The target is the TfoX C-terminal domain-containing protein from Gimesia, shown here as: MAADALQDSIPIEKLRNLGPKSAHWLQQVGIRTCGDLKQTGAVAAYLLVKQQQTRCSLNLLYALQGALTGVHWNQLTEKTRQQLRAEARSE
The binder is a nanobody, numbered straight along its chain, and it started out as: QVQLVESGGGVVQTGDSLMLSCTVSGHTFKRAVIGWFRQTPRKQREFVAAIEWTDGSTIYGNSVKGRFTVSRDNAKNMVYLRMNSLKPEDTAVYFCAVGPAVGNRAPEPIMYLYWGQGTQVTVSS

Here is the predicted structure of the unmutated complex.
């Protein structure tokens, strides 16, 4: 319980893969903590940001997935990237 | 594909009741919120009511609180808006929309990723 609460309460700007600009964008759509991001999911979070920030790129989508799974965004497999892109387009 | 289809709109008289339905399918949100919004030609889109798909929790706009009820039937992929004690001021195009549940921001249209086409409700004096 307490360990899970601390991980969920970690501010979004402290997560790997996310810089100050992307953290700010996420905060603007209500995603302020790791827990918020877990509940929202990488694809939905990306789509919310993309609605407000037209210069938002697919790199954010990969960064969010990597942050959720504990890996650097450039270590995502191409298969994973394809699945993320497909989900983002179909939603 | 995400699809939202509203139905049940029409012309009614002041004081009447009407129930709108929204079929919601194809989304993959971990926690979804379905919202009802309405729009008249002169005003910005107004929040009416929302329901979280999983736990059934609801929130209402101040102008409809006590008169309107939102509910869901998960098995049928349906959300309903029961509108009682209708007034001419309730005349609008009503839209349903779906987005991920993020914080307490269900009244904000920007939190909704997919929108239906809308259904007209007209309340005569």
């Amino acid at each position: 319980m307490a360990a899970d609460a601390l991980q969920d309460s970690i501010p979004i700007e402290k997560l790997r893969n996310l810089g100050p600009k992307s953290a700010h964008w996420l905060q603007q759509v209500g995603i302020r903590t790791c827990g918020d991001l877990k509940q929202t999911g990488a694809v939905a979070a990306y789509l919310l940001v993309k609605q407000q920030q037209t210069r938002c790129s697919l790199n954010l989508l990969y960064a969010l997935q990597g942050a959720l799974t504990g890996v650097h965004w450039n270590q995502l497999t191409e298969k994973t990237r394809q699945q993320l892109r497909a989900e983002a387009r179909s939603e | 594909q995400v699809q939202l289809v509203e139905s049940g709109g029409g012309v009614v008289q002041t004081g009447d009741s009407l129930m709108l339905s929204c079929t919601v399918s194809g989304h993959t949100f971990k926690r979804a919120v379905i919202g009802w919004f309405r729009q008249t030609p002169r005003k910005q889109r107004e929040f009416v009511a929302a329901i979280e798909w999983t736990d059934g929790s609801t929130i209402y706009g101040n102008s409809v609180k006590g008169r309107f009820t939102v509910s869901r039937d998960n098995a049928k992929n349906m959300v309903y808006l029961r509108m009682n004690s209708l007034k001419p001021e309730d005349t609008a195009v009503y839209f349903c929309a779906v987005g991920p549940a993020v914080g307490n921001r269900a009244p904000e249209p920007i939190m909704y990723l997919y929108w239906g086409q809308g259904t007209q409700v007209t309340v005569s004096s």

The structures and the outcomes below are all computer predictions, and no experiment stands behind any of them.

The site on the target is mostly helical. A greasy patch of A44, L47 and L48 sits beside the polar residues Q39, T40, Q51 and Q52. Next to them, Q28 and V29 lead into a loop running from G30 to T33, with D36 just beyond, and S90 and E91 lie at the far edge. The nanobody met this surface with CDR1 (around T28 to R31) and above all with its long CDR3. There P100 and L113 covered the greasy patch, R105 held the backbone of Q28 and V29, and Y114 reached E91. Each trial below changed the best design so far.

Trial 1 looked at R105->H and Y114->P, both in CDR3. Predicted call: binding much reduced, so the starting design stayed the best. R105's side chain had hydrogen-bonded to the backbone of the target's Q28 and V29, and Y114's to the backbone of E91. The model could not place the variant reliably, so its new contacts are unknown. Histidine is shorter than arginine and proline has no aromatic ring, so both anchors were probably weakened.

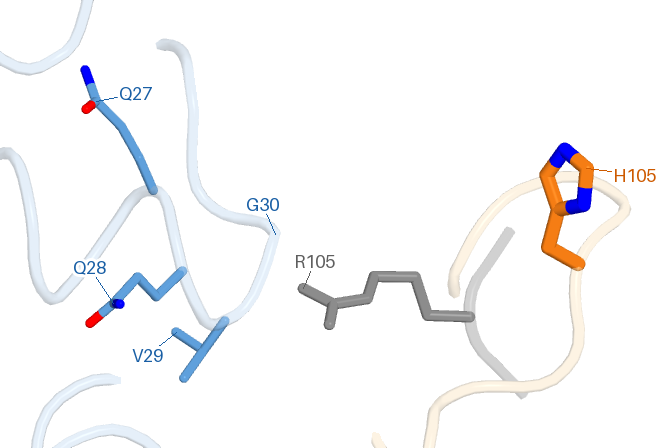
R105->H near the target's Q27, Q28, V29 and G30, with the old side chain gray, the new one orange and the target's residues blue; the variant is laid onto the earlier design's pose. These views use one predicted model apiece and draw its polar contacts as dashes; the discussion ignores those that don't recur across predictions.

Trial 2 applied A101->K and L113->I, again in CDR3. Together they were predicted to be beneficial for binding the target, and the double variant became the best design so far. I113 still covered the target's L47 and L48 but let go of Q51, which Y112 now met through a backbone hydrogen bond. K101 lost the backbone hydrogen bond that A101 had made to Q39 and only grazed T40. CDR1 lost contacts too, so the contacts don't explain the gain.

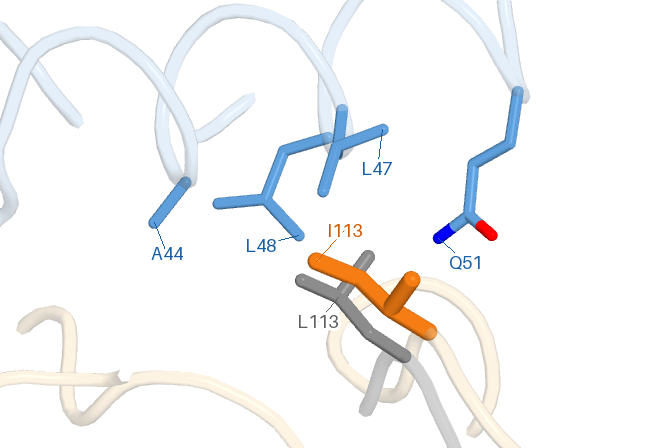
L113->I beside the target's A44, L47, L48 and Q51.

In the trial 3 variant, T28->N in CDR1 with Y114->W in CDR3, predicted recognition of the target was about equal to that of the best design so far, which was kept. T28 had hydrogen-bonded to the target's E87, while N28 merely brushed it. W114 did more than Y114 had, lying against L47 and S90 and hydrogen-bonding to S90. Perhaps the larger aromatic ring made up for what was lost at position 28.

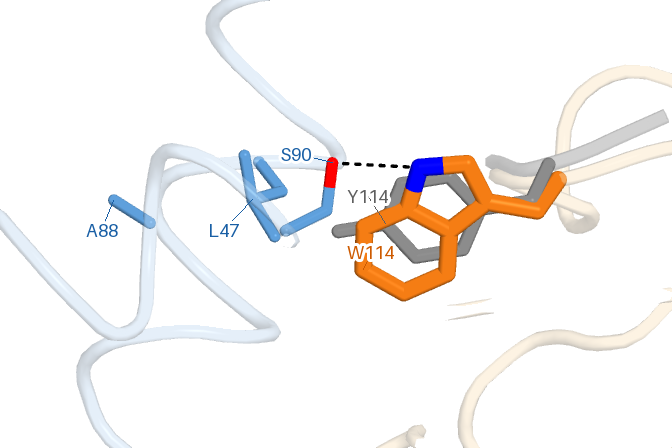
Y114->W near the target's L47, A88 and S90.

Trial 4 looked at V102->F and I110->T, both in CDR3. Predicted call: binding much reduced, and the best design so far was unchanged. V102 had rested on the target's G30, and I110 had covered Q52 while its backbone hydrogen-bonded to Q51. The variant had no dependable placement. Phenylalanine is much bulkier than valine, and threonine is more polar than isoleucine, so either swap may have upset the fit.

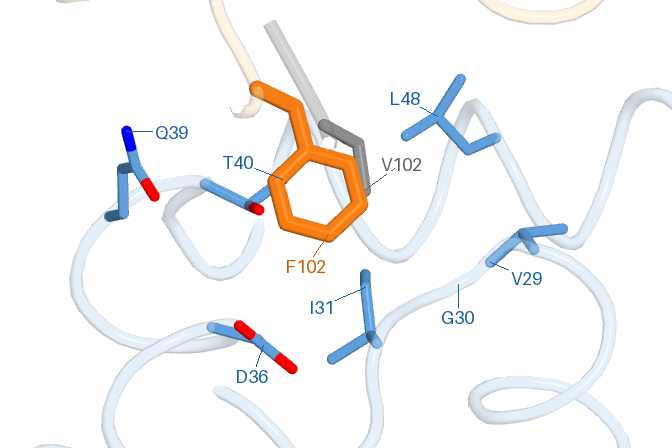
V102->F near the target's V29, G30, I31, D36, Q39, T40 and L48.

Trial 5 applied P109->E and I110->M, neighbors in CDR3. The pair was predicted to be beneficial for binding the target, and it was carried forward. Position 109 had no lasting contact with the target before or after. M110 kept the backbone hydrogen bond to Q51 and the contact with Q52, and added V29. Methionine's longer, flexible greasy chain probably suits that spot, though the trial can't separate it from P109->E.

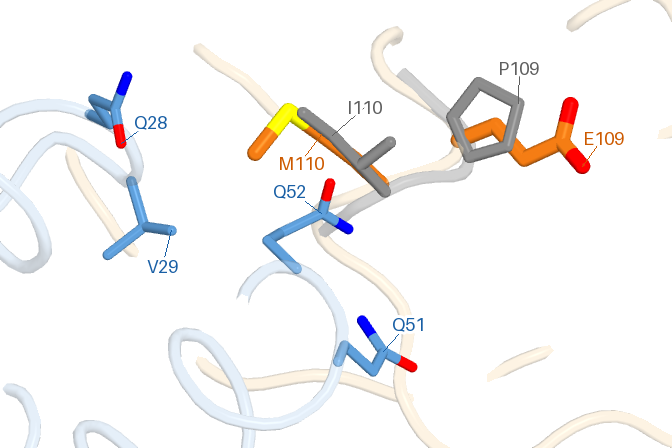
I110->M and P109->E near the target's Q28, V29, Q51 and Q52.

In the trial 6 variant, M110->I with M111->V in CDR3, predicted recognition of the target was far poorer than in the best design so far, which stayed in place. I110 lost everything M110 had held: V29, Q52 and the backbone hydrogen bond to Q51. V111 kept M111's contact with L48 and even added Q51, while P100 let go of T40. The likelier weak point is therefore position 110, where isoleucine is less extended than methionine.

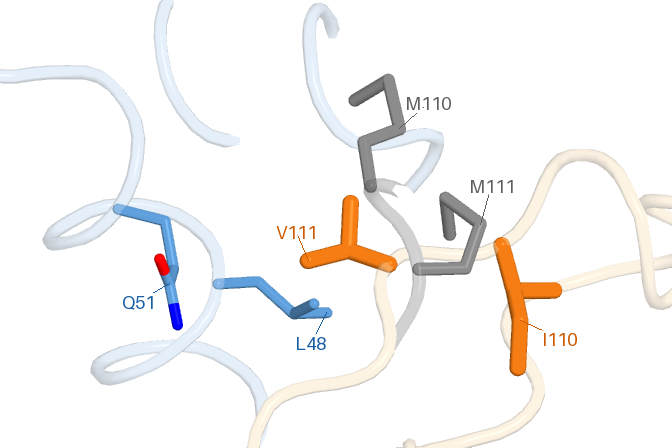
M110->I and M111->V near the target's L48 and Q51, with the old binder laid onto the new pose.

Trial 7 looked at R105->H and I113->W in CDR3. Predicted call: binding much reduced, with no change to the best design so far. R105 had been hydrogen-bonding to the backbone of the target's Q28 and V29 while lying against V29 and G30, and I113 had covered L47 and L48. No trustworthy placement came back for the variant. Tryptophan is far larger than isoleucine and may simply not fit against the greasy patch.

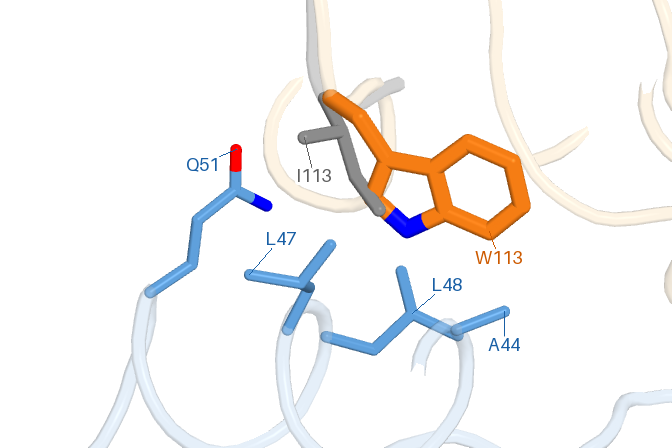
I113->W near the target's A44, L47, L48 and Q51, with the variant laid onto the earlier design's pose.

Trial 8 applied R105->V, Y112->N and Y114->F, all in CDR3. The trio was predicted to be strongly detrimental to binding the target, and it was dropped. R105 had held the backbone of Q28 and V29, Y112 had grazed Q51, and Y114 had hydrogen-bonded to the backbone of S90 while resting on S90 and E91. The model did not settle on a placement. Valine's side chain cannot hydrogen-bond, and neither can phenylalanine's, which may be why.

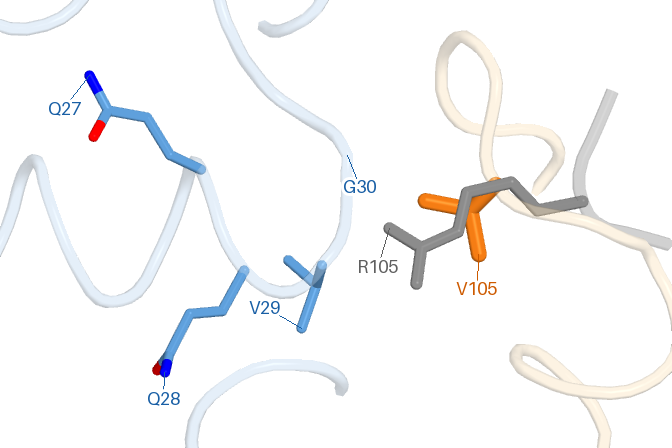
R105->V near the target's Q27, Q28, V29 and G30, with the variant laid onto the earlier design's pose.

In the trial 9 variant, F29->W in CDR1 with Y112->Q in CDR3, predicted recognition of the target was far poorer than in the best design so far, which was retained. F29 had lain against the target's A44, and Y112 had only skimmed Q51. Where the new residues would sit is unclear. Tryptophan's extra bulk could be awkward at position 29, and Y112->Q removed an aromatic ring, but the trial can't say which mattered.

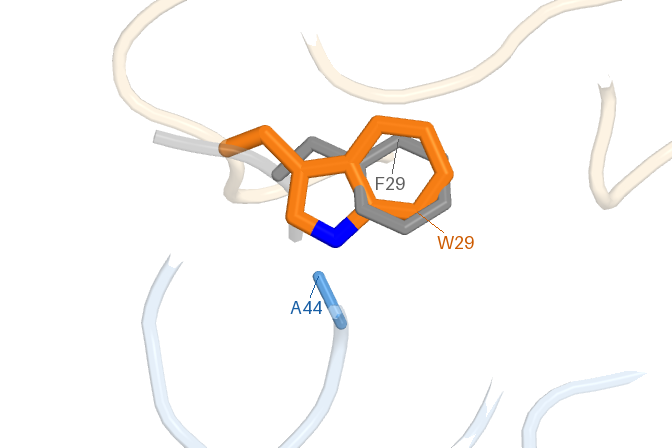
F29->W next to the target's A44.

Trial 10 looked at F29->I in CDR1 together with G103->R and A106->E in CDR3. Predicted call: binding enhanced, and this triple variant became the best design so far. I29 gave up the contact with A44, and E106, like A106, touched nothing steadily. G103 had been idle too, but R103 formed a salt bridge with the target's D36 and lay along R32, despite the like charges there. Elsewhere, K101 gained a backbone hydrogen bond to Q39, and I113 reached A44. The new pairing of opposite charges with D36 is a plausible source of the gain, though the three changes were not tested apart.

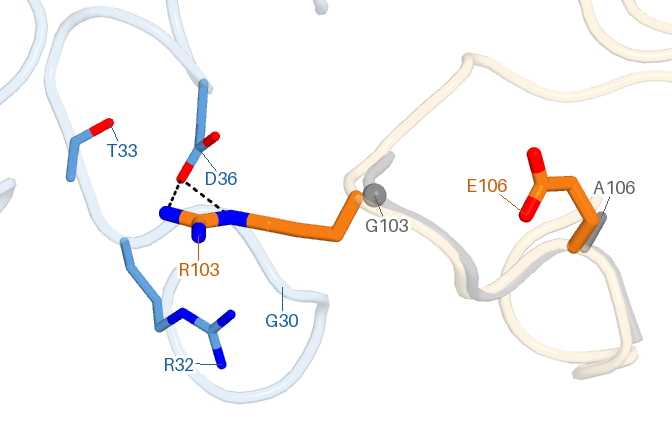
G103->R and A106->E near the target's G30, R32, T33 and D36.

Trial 11 applied Y112->H and Y114->N in CDR3. The pair was predicted to be strongly detrimental to binding the target, leaving the best design so far as it was. Y112 had made light contact with L48 and Q51, and Y114 had rested on E91. The variant's position on the target could not be trusted. Asparagine is much smaller than tyrosine and has no ring, so it probably covers E91 less well.

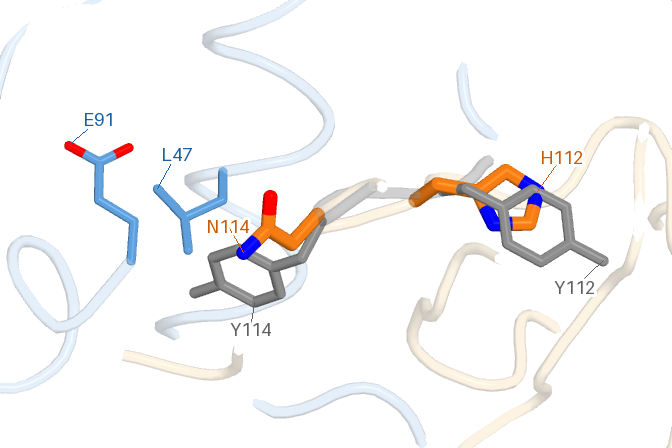
Y114->N and Y112->H near the target's L47 and E91, with the variant laid onto the earlier design's pose.

In the trial 12 variant, Y112->F with I113->L in CDR3, predicted recognition of the target was far poorer than in the best design so far, which held its place. Locally the losses were small: F112 made a backbone hydrogen bond to Q51, and L113 kept L47 and L48 but lost A44. Farther off, R103 lost its salt bridge with D36 and R31 its hydrogen bond to Q39, while R105 drew close to the like-charged R32. That loss of favorable charge pairing may account for much of the drop.

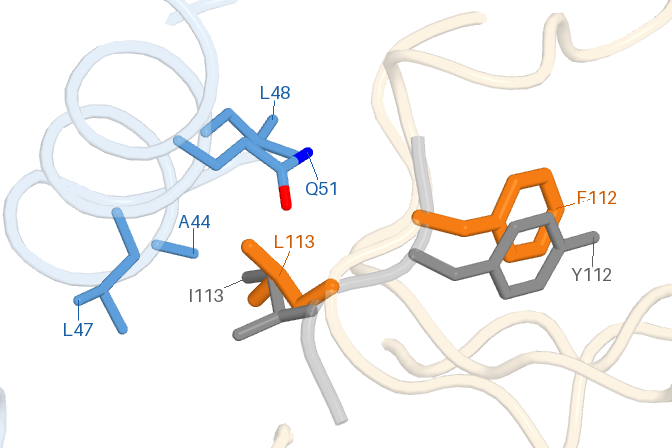
I113->L and Y112->F near the target's A44, L47, L48 and Q51.

Trial 13 looked at K101->R, M110->I and I113->L, all in CDR3. Predicted call: binding reduced, though less severely than in trial 12, and the best design so far stood. L113 matched I113's contacts with A44, L47 and L48. I110 kept the backbone hydrogen bond to Q51 but lost V29 and Q52, and R101 lost K101's backbone hydrogen bond to Q39. As in trial 6, isoleucine probably reached less far than methionine at position 110.

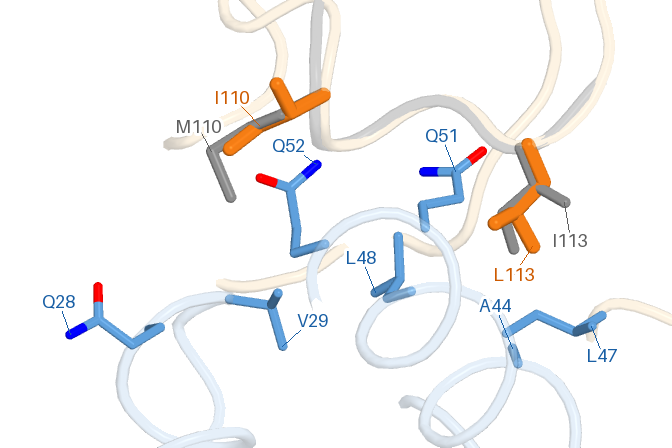
I113->L and M110->I near the target's Q28, V29, A44, L47, L48, Q51 and Q52.

Trial 14 applied G26->R in CDR1 and K101->P in CDR3. They were predicted to be strongly detrimental to binding the target, and neither was kept. G26 had no steady contact to lose, whereas K101's backbone had hydrogen-bonded to Q39. The model offered no reliable placement. Proline stiffens the backbone, which may not suit a position that works through its backbone, but the large charged residue at 26 could also be to blame.

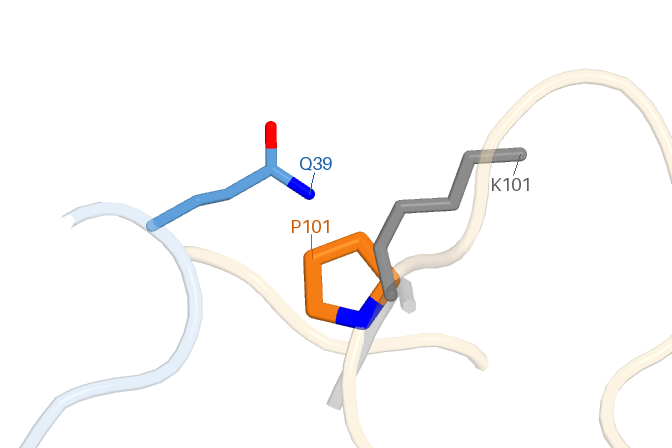
K101->P near the target's Q39, with the variant laid onto the earlier design's pose.

In the trial 15 variant, Y112->I with Y114->R in CDR3, predicted recognition of the target was far poorer than in the best design so far, which went on unchanged. Y112 had lightly touched L48 and Q51, and Y114 had covered E91. An arginine facing the negative E91 might look attractive, yet no dependable placement emerged. Both changes removed an aromatic ring, and the added charge apparently did not compensate.

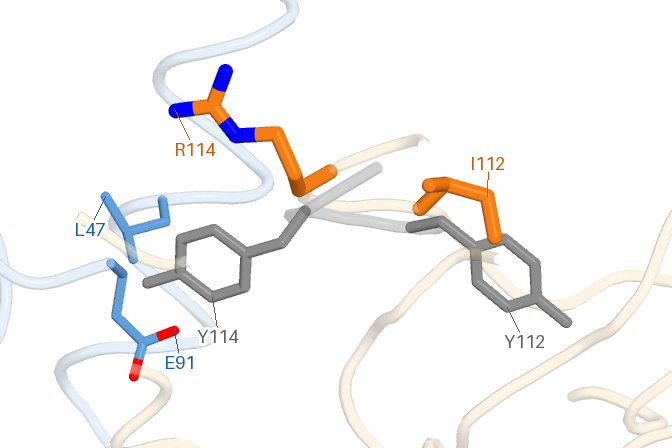
Y114->R and Y112->I near the target's L47 and E91.

Trial 16 looked at R105->Q and Y114->H in CDR3. Predicted call: binding much reduced, so the best design so far remained. H114 did well on paper, keeping E91 and adding hydrogen bonds to its side chain and backbone. Q105, however, lost R105's hydrogen bond to the backbone of Q28 and its contact with V29 and G30. Glutamine is shorter than arginine and uncharged, and the loss at 105 probably outweighed the gains at 114.

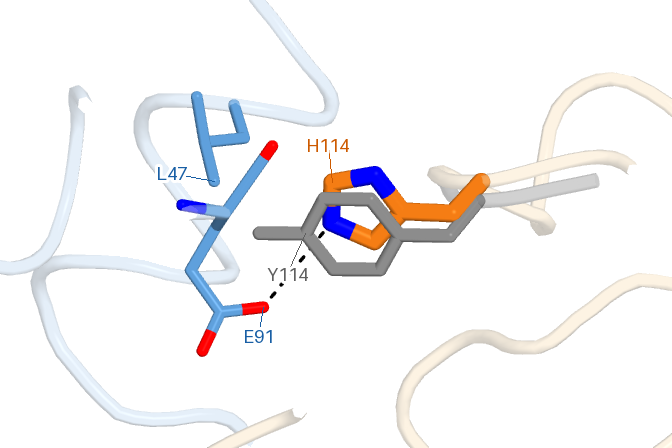
Y114->H near the target's L47 and E91.

Trial 17 applied K101->R and Y114->A in CDR3. The pair was predicted to be strongly detrimental to binding the target and was not carried forward. K101 had made its backbone hydrogen bond to Q39, and Y114 had lain over E91. The variant could not be placed with any assurance. Alanine has almost no side chain with which to cover E91, a likely part of the problem.

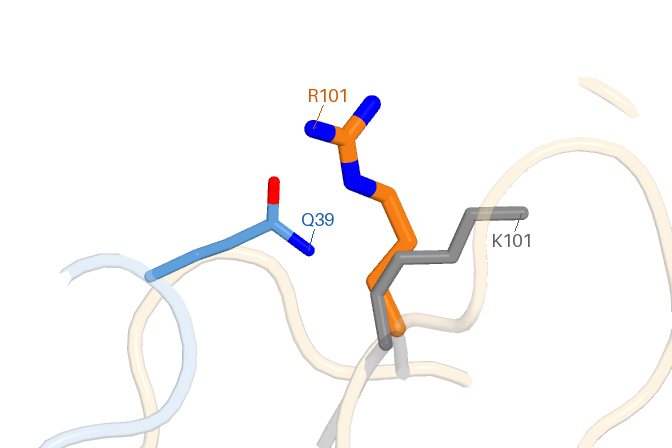
K101->R near the target's Q39, with the variant laid onto the earlier design's pose.

In the trial 18 variant, G26->L in CDR1 with R105->H and I113->E in CDR3, predicted recognition of the target was far poorer than in the best design so far. I113 had sat on A44, L47 and L48, and R105 had held Q28, V29 and G30. Again the model found no convincing placement. A negative charge set against a greasy patch is a poor match, though the change at 105 may have hurt as well.

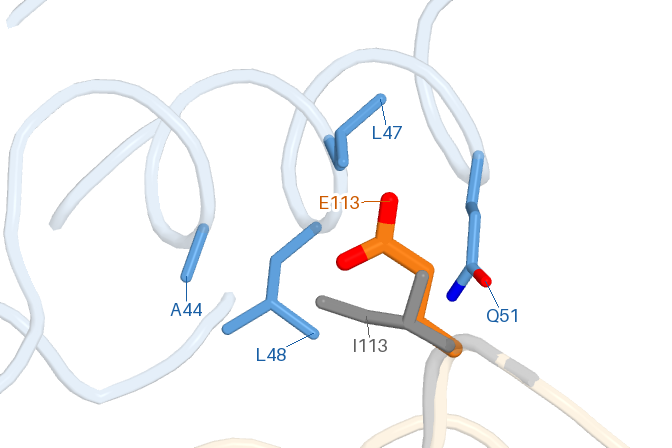
I113->E near the target's A44, L47, L48 and Q51, with the variant laid onto the earlier design's pose.

The best design overall was therefore the one from trial 10, predicted to be far better than the start. It carries F29->I, A101->K, G103->R, A106->E, P109->E, I110->M and L113->I: QVQLVESGGGVVQTGDSLMLSCTVSGHTIKRAVIGWFRQTPRKQREFVAAIEWTDGSTIYGNSVKGRFTVSRDNAKNMVYLRMNSLKPEDTAVYFCAVGPKVRNREPEEMMYIYWGQGTQVTVSS

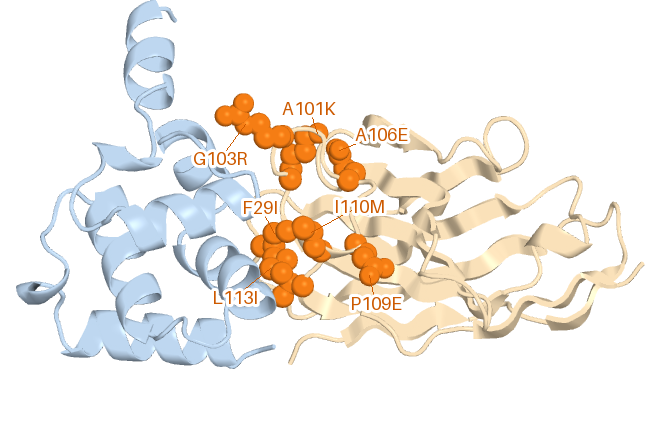
The whole final complex, with the target pale blue, the binder pale orange, and the side chains that differ from the start shown as orange spheres.

What does this target want from a binder? The predictions favor a CDR3 that does most of the work. At 113, against A44, L47 and L48, they favor a mid-sized greasy residue. Isoleucine came out ahead, leucine kept most of the contacts but only in weaker variants, and tryptophan and glutamate both appeared in variants that fell far behind. At 110, methionine is favored for its reach to V29 and Q52.

At 105, arginine looks hard to replace: histidine, valine and glutamine all came with large predicted losses, though always alongside other changes. At 103, a positive charge that can pair with D36 looks useful, with R32 close by as a caution. Position 101 seems to matter for its backbone hydrogen bond to Q39. Lysine is favored there, while arginine and proline appeared only in weaker variants.

At 114, by E91, a large aromatic residue is the safest choice. Tryptophan roughly held level, while the small, polar or charged replacements all came in much weaker variants, as did phenylalanine, though never alone. Tyrosine at 112 is best left in place too, since every variant that changed it fell far behind, even though its own contacts are light. Above all, the predictions advise against bulk or charge on the greasy patch, and against giving up the arginine at 105.